# Mutating a nanobody against a bacterial lipoyl-binding domain-containing protein

The target is a bacterial lipoyl-binding domain-containing protein.

Target sequence: MAEEIVEAPMRGRVIRVHVQSGSRVNEGDKICDIEALKLEVPILATVSGTVKTIHVSAGQTVEGGDPLAVIGE

Starting nanobody, numbered sequentially: EVQLVESGGGLVQPGRSLTLSCAASGFADTIYFDGWYRQAPGKQRELVAAIQGDRPGYADSVKGRFTISRDNAKNSIYLQMNSLRPEDTALYYCARYYISGKMDKLVWGQGTQVTVSS

This is the structural model for those sequences.
């Protein structure tokens, strides 16, 4: 099974990370929340699987397209 | 799939106003936010206004001058731009971040040009 990379949809600051390496997620579960223009934007798992890598921590600024997490089998 | 078409751009003098419109089509299960981005020549695209439910948010550079709104009956998003300045010159894009099925998507329109000059 191919790995799925969850990317930031826009520039923002990571508020909270909901998962860690080894977390089991279902499609639609929150990976993290980012703040853009004082609005909280949830970033969701795009597939069900196990989080293999989490690339971000709370407080970190991300750009659109930056990898946030990798989900695998 | 959601498609977005922007309109309302043009050439205006500093201090004047413009209203941008964005016609959305296609169905979304859940919309997380609608927003307006702009890209000036030689600059990165930046988010200047967004609306999430009834809650708007604005970049500091436009706060107090721009107002985002949404008309759900017309499936349309608006940006009222008052007190325009030359630095507001840019290609303005409407954007929607939404769920379709079990996947989230960010889509963009083709943009509408706003030029503010004497």
């Amino acid at each position: 099974m191919a790995e799925e990379i969850v990317e930031a949809p826009m520039r923002g600051r990571v508020i909270r990370v909901h998962v860690q390496s080894g977390s089991r997620v279902n499609e639609g579960d929150k990976i993290c929340d980012i703040e853009a223009l004082k609005l909280e934007v949830p970033i969701l798992a795009t597939v069900s699987g196990t989080v293999k890598t989490i690339h971000v921590s709370a407080g970190q600024t991300v750009e659109g397209g930056d990898p946030l997490a990798v989900i695998g089998e | 799939e959601v498609q977005l078409v922007e309109s309302g751009g043009g050439l205006v003098q500093p201090g004047r106003s413009l209203t941008l419109s964005c016609a959305a089509s296609g169905f979304a299960d859940t919309i997380y936010f609608d927003g307006w981005y702009r890209q000036a020549p030689g600059k990165q695209r930046e988010l200047v206004a967004a609306i999430q439910g009834d809650r708007p948010g604005y970049a500091d550079s436009v706060k107090g001058r721009f107002t985002i709104s949404r008309d759900n009956a017309k499936n349309s998003i608006y940006l009222q731009m008052n007190s325009l300045r030359p630095e507001d010159t840019a290609l303005y894009y409407c954007a929607r971040y939404y769920i379709s099925g079990k996947m989230d998507k960010l889509v963009w329109g083709q943009g509408t040009q706003v030029t503010v000059s004497s």

All structures here, and all verdicts on whether a mutation helps or hurts binding, are computed rather than measured.

## G to K at position 57

The first mutant changes G to K at position 57 in the binder's CDR2, where glycine just grazes target L37 and L39. Once this mutation is made, the predicted interaction is undermined, so the starting design remains the template. No reliable binding pose emerges. A long, charged lysine may fit poorly beside two leucines, or the loop may need glycine's flexibility.

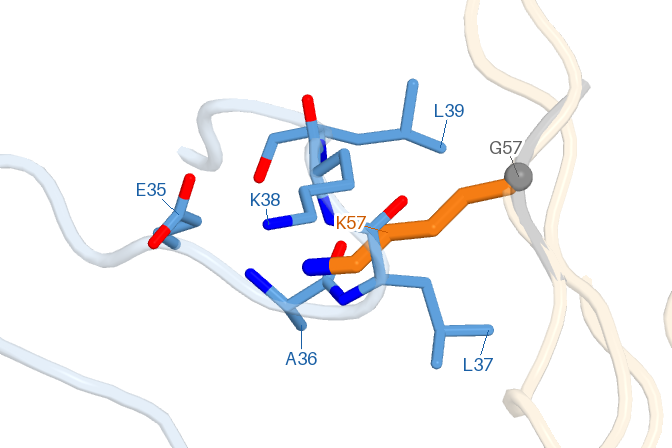
G to K at position 57, overlaid on the template's pose near target L37 and L39, with the old residue gray, the new one orange and the target blue. The close-ups each come from a single predicted structure, whose polar contacts are dashed; some don't hold up in repeat predictions, and the text doesn't count them.

## G to N at position 57, L to F at position 106

The same glycine becomes asparagine, while CDR3's L106, which rests against target P9, becomes phenylalanine. Relative to the template, the pair makes the predicted interaction weaker and is dropped. The mutant cannot be placed with confidence. Position 57 may again prefer glycine, but the larger ring at 106 could also be responsible.

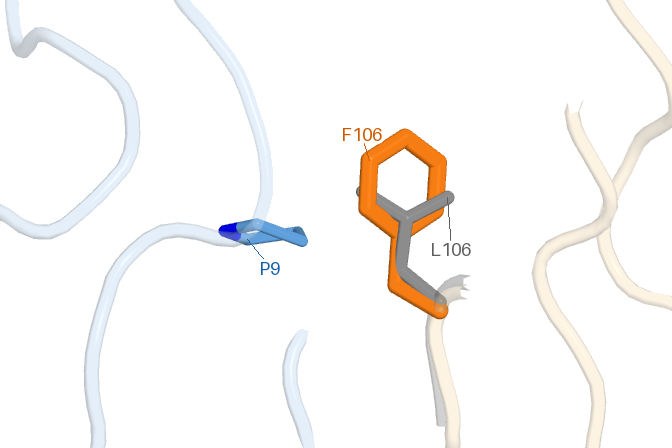
L to F at position 106, overlaid on the template's pose beside target P9.

## T to N at position 30, F to L at position 33

Both mutations are in CDR1, where T30 has no consistent target contact and F33 lies against target M10. After these changes, the binder is expected to hold on more loosely than the template does, and neither is kept. With no dependable pose, the contacts cannot show which mutation is at fault.

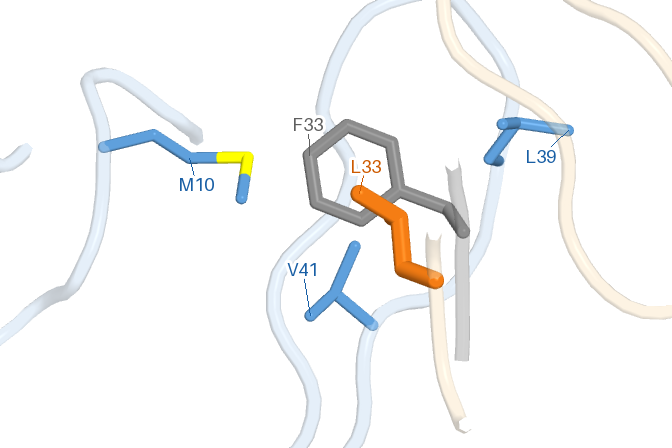
F to L at position 33, with target M10, L39 and V41.

## Y to E at position 97

Glutamate replaces CDR3's Y97, which sits against target P9 and V41 and hydrogen-bonds to the backbone of target P42. Once the swap is made, the modelled interaction suffers, so tyrosine stays. There is no convincing pose. Glutamate probably fails because it puts a charge on a nonpolar patch and lacks both the ring and its hydroxyl donor.

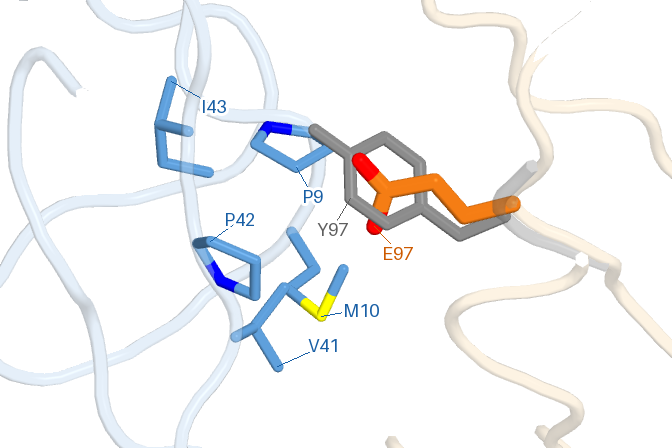
Y to E at position 97, overlaid on the template's pose near target P9, V41 and P42.

## I to L at position 99

CDR3's I99, which presses against target L44, becomes leucine. Relative to the template, this makes the predicted interaction stronger, and the mutant becomes the new template. L99 only brushes target L44, so added contact does not explain the gain. Moving the side-chain branch away from the backbone may suit the loop better.

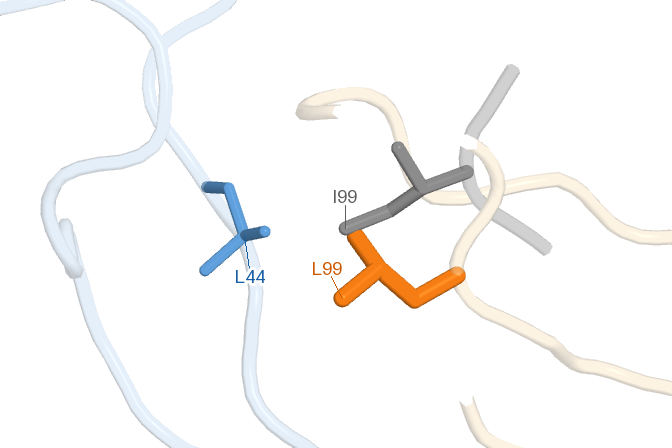
I to L at position 99, beside target L44.

## Y to L at position 32, D to A at position 104

In this template, CDR1's Y32 covers target V41 and P42, and CDR3's D104 lies against target L44. After they become leucine and alanine, the binder is predicted to hold on more tightly, and both mutations carry forward.

L32 keeps only the contact with target P42, and A104 has no steady partner. Binder L106 settles onto target P9, while binder Q52 stops packing against target L39. Removing a charge beside a leucine plausibly helps, but neither mutation can be credited alone.

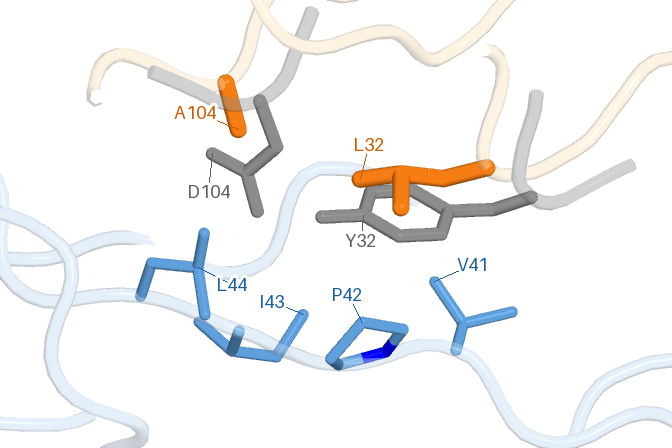
Y to L at position 32 and D to A at position 104, with target V41, P42 and L44.

## R to K at position 55

CDR2's R55, which lies along target L39, becomes lysine. With this mutation made, the predicted interaction is about the same, and the template keeps arginine. K55 meets the same leucine, suggesting that either long, positively charged side chain can serve here.

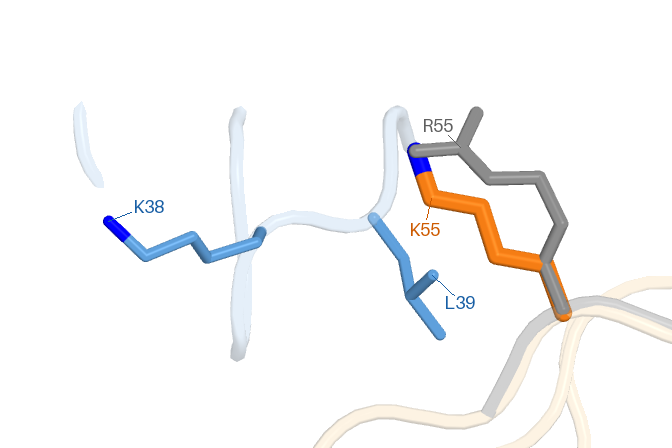
R to K at position 55, with target K38 and L39.

## A to M at position 50, I to V at position 51

In CDR2, A50 lightly touches target L37 and L39, and I51 skims target L39. Relative to the template, methionine and valine here make the computed interaction weaker, so both are discarded.

M50 packs against both target leucines, while V51 has no lasting contact. Binder Y37 gains a hydrogen bond to the backbone of target P9, and binder L47 reaches target M10. However, binder L32 loses its packing with target P42, and binder Y97 with target M10. The bulkier methionine may shift the binder, trading useful contacts for poorer ones.

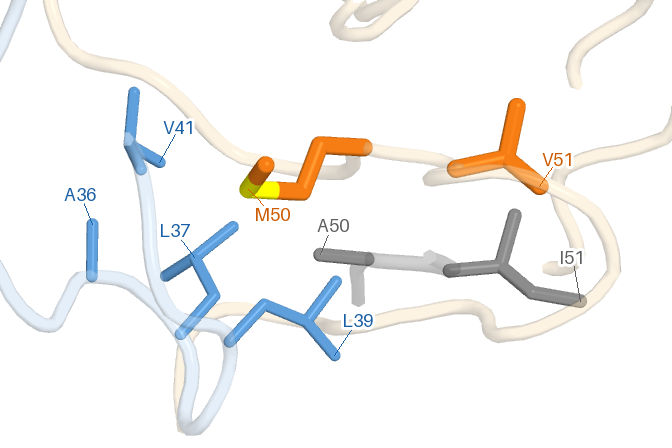
A to M at position 50 and I to V at position 51, with target A36, L37, L39 and V41.

## Y to F at position 58, L to M at position 99

CDR2's Y58 and CDR3's L99 make only glancing contact with target L37 and L44, respectively. After both are mutated, the binder's predicted hold is looser than the template's, and the template stands. F58 still grazes target L37, M99 packs against target L44, and binder F33 and Q52 pick up target L39. These added contacts do not explain the decline.

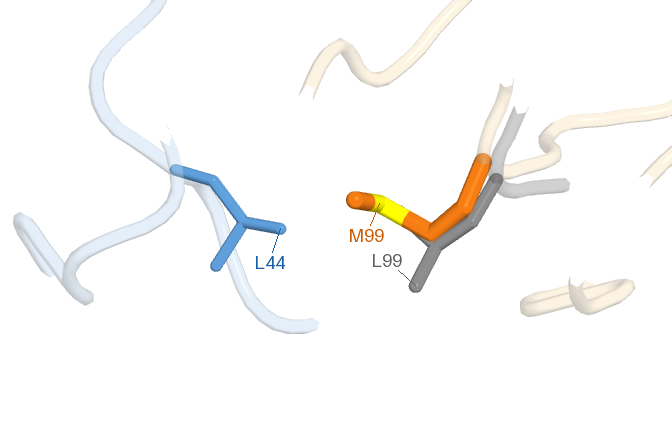
L to M at position 99, beside target L44.

## Q to I at position 52

Isoleucine replaces CDR2's Q52, which hydrogen-bonds to the backbone of E40 in a target strand. Once it is in place, the predicted interaction is weakened, so glutamine stays.

I52 nestles against target L39 and V41, but its side chain cannot hydrogen-bond. Target P42 also loses its packing with binder L32 and its hydrogen bond with binder Y97. Extra nonpolar contact apparently cannot replace the polar links to this strand.

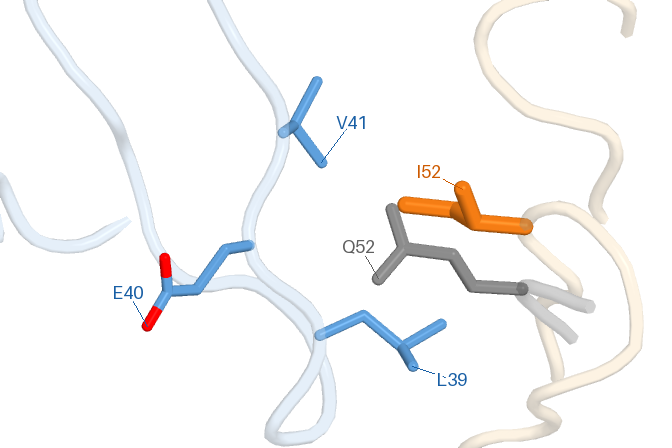
Q to I at position 52, with target L39, E40 and V41.

## Y to E at position 97, M to T at position 103

Binder Y97 now touches target P9, M10 and V41 and bonds to the P42 backbone, while M103, also in CDR3, rests on target T46. Relative to the template, mutating both makes the predicted interaction far weaker, and neither change is kept. No trustworthy pose results. Glutamate at 97 already hurts on its own, making it the likelier cause, though threonine may contribute.

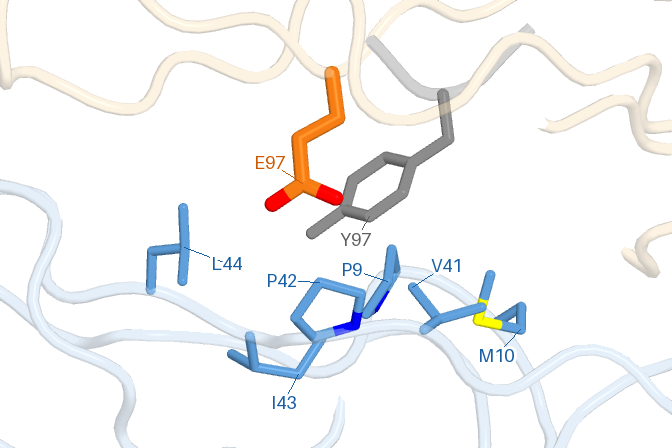
Y to E at position 97, with target P9, M10, V41 and P42.

## Y to V at position 97

This mutant changes only that tyrosine, with its three packing partners and its backbone hydrogen bond. After the switch to valine, the binder is expected to hold on far more loosely, so Y97 remains. The pose is again uncertain. Hydrophobicity alone seems insufficient, since valine has neither tyrosine's reach nor its hydroxyl.

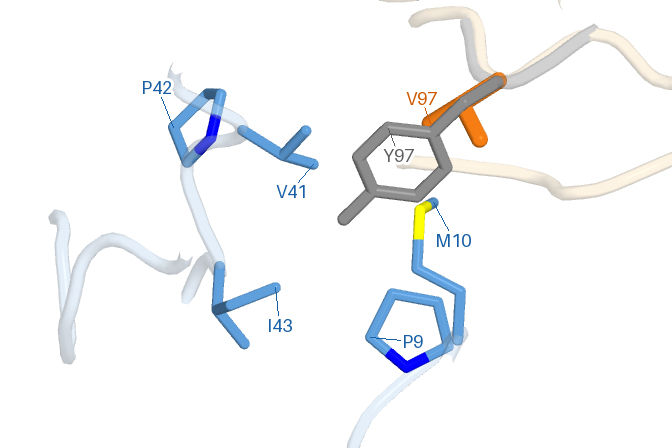
Y to V at position 97, overlaid on the template's pose near target P9, M10, V41 and P42.

## R to D at position 55, Y to N at position 58

Binder R55 leans on target L39, and binder Y58 just reaches target L37. Once both mutations are made, the modelled interaction is severely undermined, and the pair is dropped.

D55 only skims target L39, N58 still grazes target L37, and binder L32 comes off target P42. Aspartate is probably too short to cover the leucine, and its charge may disfavor this acidic target. Losing the ring at 58 could matter too.

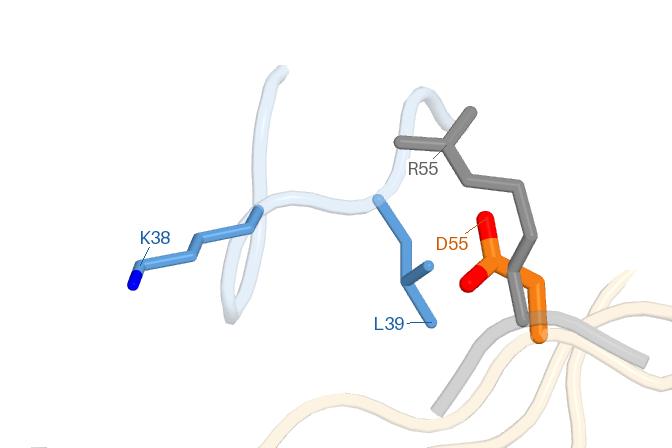
R to D at position 55, with target K38 and L39.

## Q to L at position 52, R to K at position 55

Binder Q52 bonds to the backbone of target E40, and binder R55 contacts target L39. Relative to the template, leucine and lysine here make the predicted interaction much weaker, so neither carries forward.

K55 keeps its packing, but L52 merely brushes target L39, E40 and P42. Binder L32 loses target P42, and binder Y97 loses both target M10 and its hydrogen bond. Since lysine alone is about neutral, losing glutamine is the probable cause.

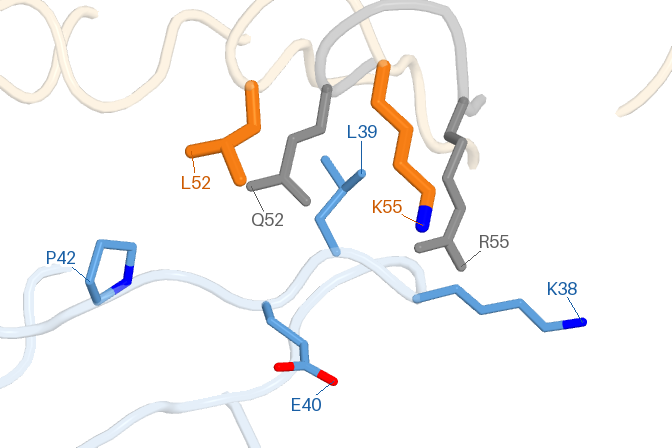
Q to L at position 52 and R to K at position 55, with target K38, L39, E40 and P42.

## F to L at position 33

Binder F33, now in contact with target M10, A36 and V41, becomes leucine on its own. After this mutation, the binder is predicted to grip more tightly, and L33 joins the template.

L33 fits against target M10, L39 and V41, and binder Q52 regains its packing with target L39. The smaller side chain may match this hydrophobic patch better. Its earlier failure could reflect either the accompanying mutation at position 30 or the different template.

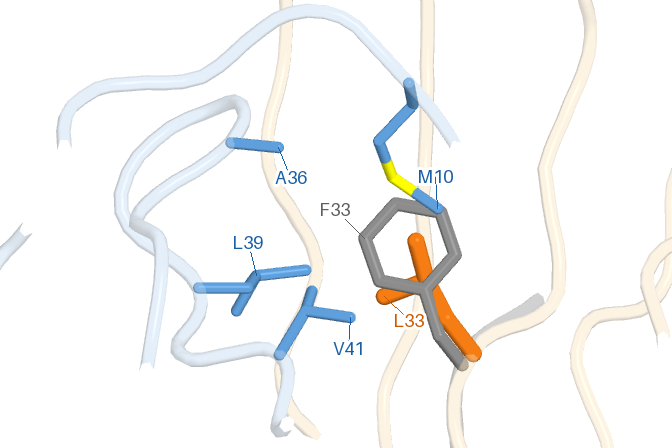
F to L at position 33, with target M10, A36, L39 and V41.

## L to Y at position 32, M to V at position 103

Binder L32, resting on target P42, reverts to tyrosine, while binder M103, resting on target T46, becomes valine. Once both mutations are made, the predicted interaction is strengthened, and this mutant becomes the template.

Y32 spans target V41 and P42, V103 lightly touches target E27, and binder A104 now meets target L44. The broader ring may cover the strand better, though valine's share is unresolved. The earlier gain therefore need not have come from L32.

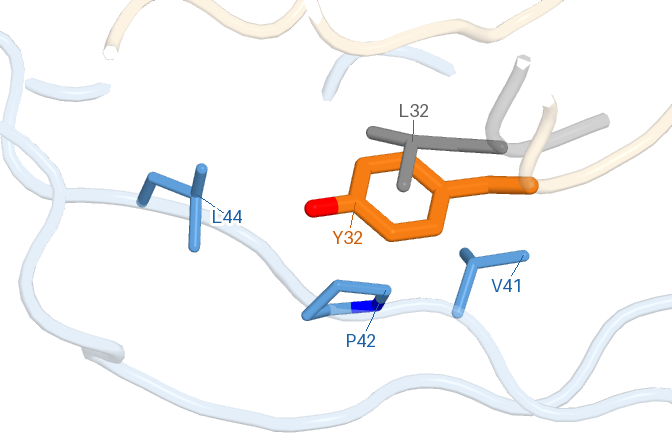
L to Y at position 32, with target V41, P42 and L44.

## Q to L at position 52

Leucine alone replaces binder Q52, which now both packs against target L39 and bonds to the E40 backbone. Relative to the template, this makes the predicted interaction far weaker, so glutamine is retained.

L52 keeps the packing without the hydrogen bond. Binder Y32 trades target V41 for L44, and binder L33 loses target L39 and V41. Together with the other mutants at 52, this suggests that glutamine's hydrogen bond keeps neighboring contacts aligned.

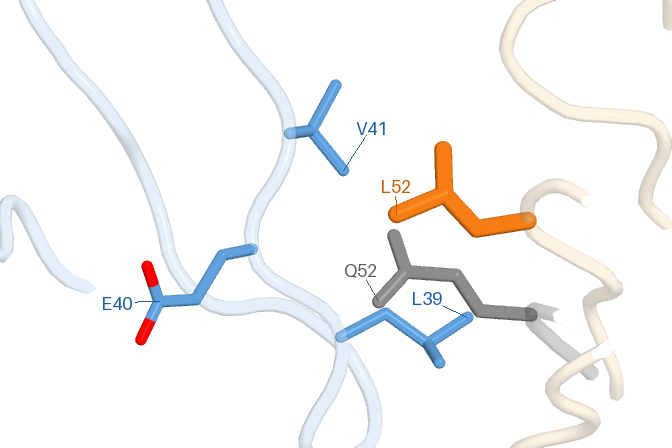
Q to L at position 52, with target L39, E40 and V41.

## The final design and what this target wants

The best design is the last template, predicted to bind far better than the start. It carries F to L at position 33, I to L at position 99, M to V at position 103 and D to A at position 104.

Final sequence: EVQLVESGGGLVQPGRSLTLSCAASGFADTIYLDGWYRQAPGKQRELVAAIQGDRPGYADSVKGRFTISRDNAKNSIYLQMNSLRPEDTALYYCARYYLSGKVAKLVWGQGTQVTVSS

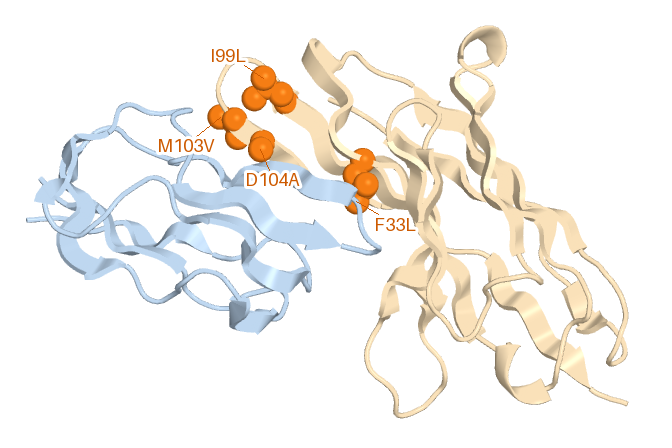
The final complex, with the target pale blue, the binder pale orange and side chains that differ from the start as orange spheres.

The predictions favor a binder that covers the target's hydrophobic surface around P9, M10 and L37 to L44 while hydrogen-bonding to its backbone. Binder Q52 and Y97 appear to be the anchors: glutamine bonds to target E40, and tyrosine bonds to target P42 while covering P9, M10 and V41.

Around them, the favored binder has tyrosine at 32, leucine at 33 and a long, positive side chain at 55, where the final arginine lies on target L39 and bonds to the K38 backbone. Leucine is preferred at 99, while V103 and A104 are supported only as parts of pairs. Binder L47 and K102 contact target L37 and E27, respectively, but are untested.

The predictions disfavor aliphatic replacements at 52, acidic or small residues at 97 and, less certainly, replacing G57, adding bulk at 50 or putting aspartate at 55. Above all, they argue against gaining hydrophobic contact at the cost of the two anchoring hydrogen bonds.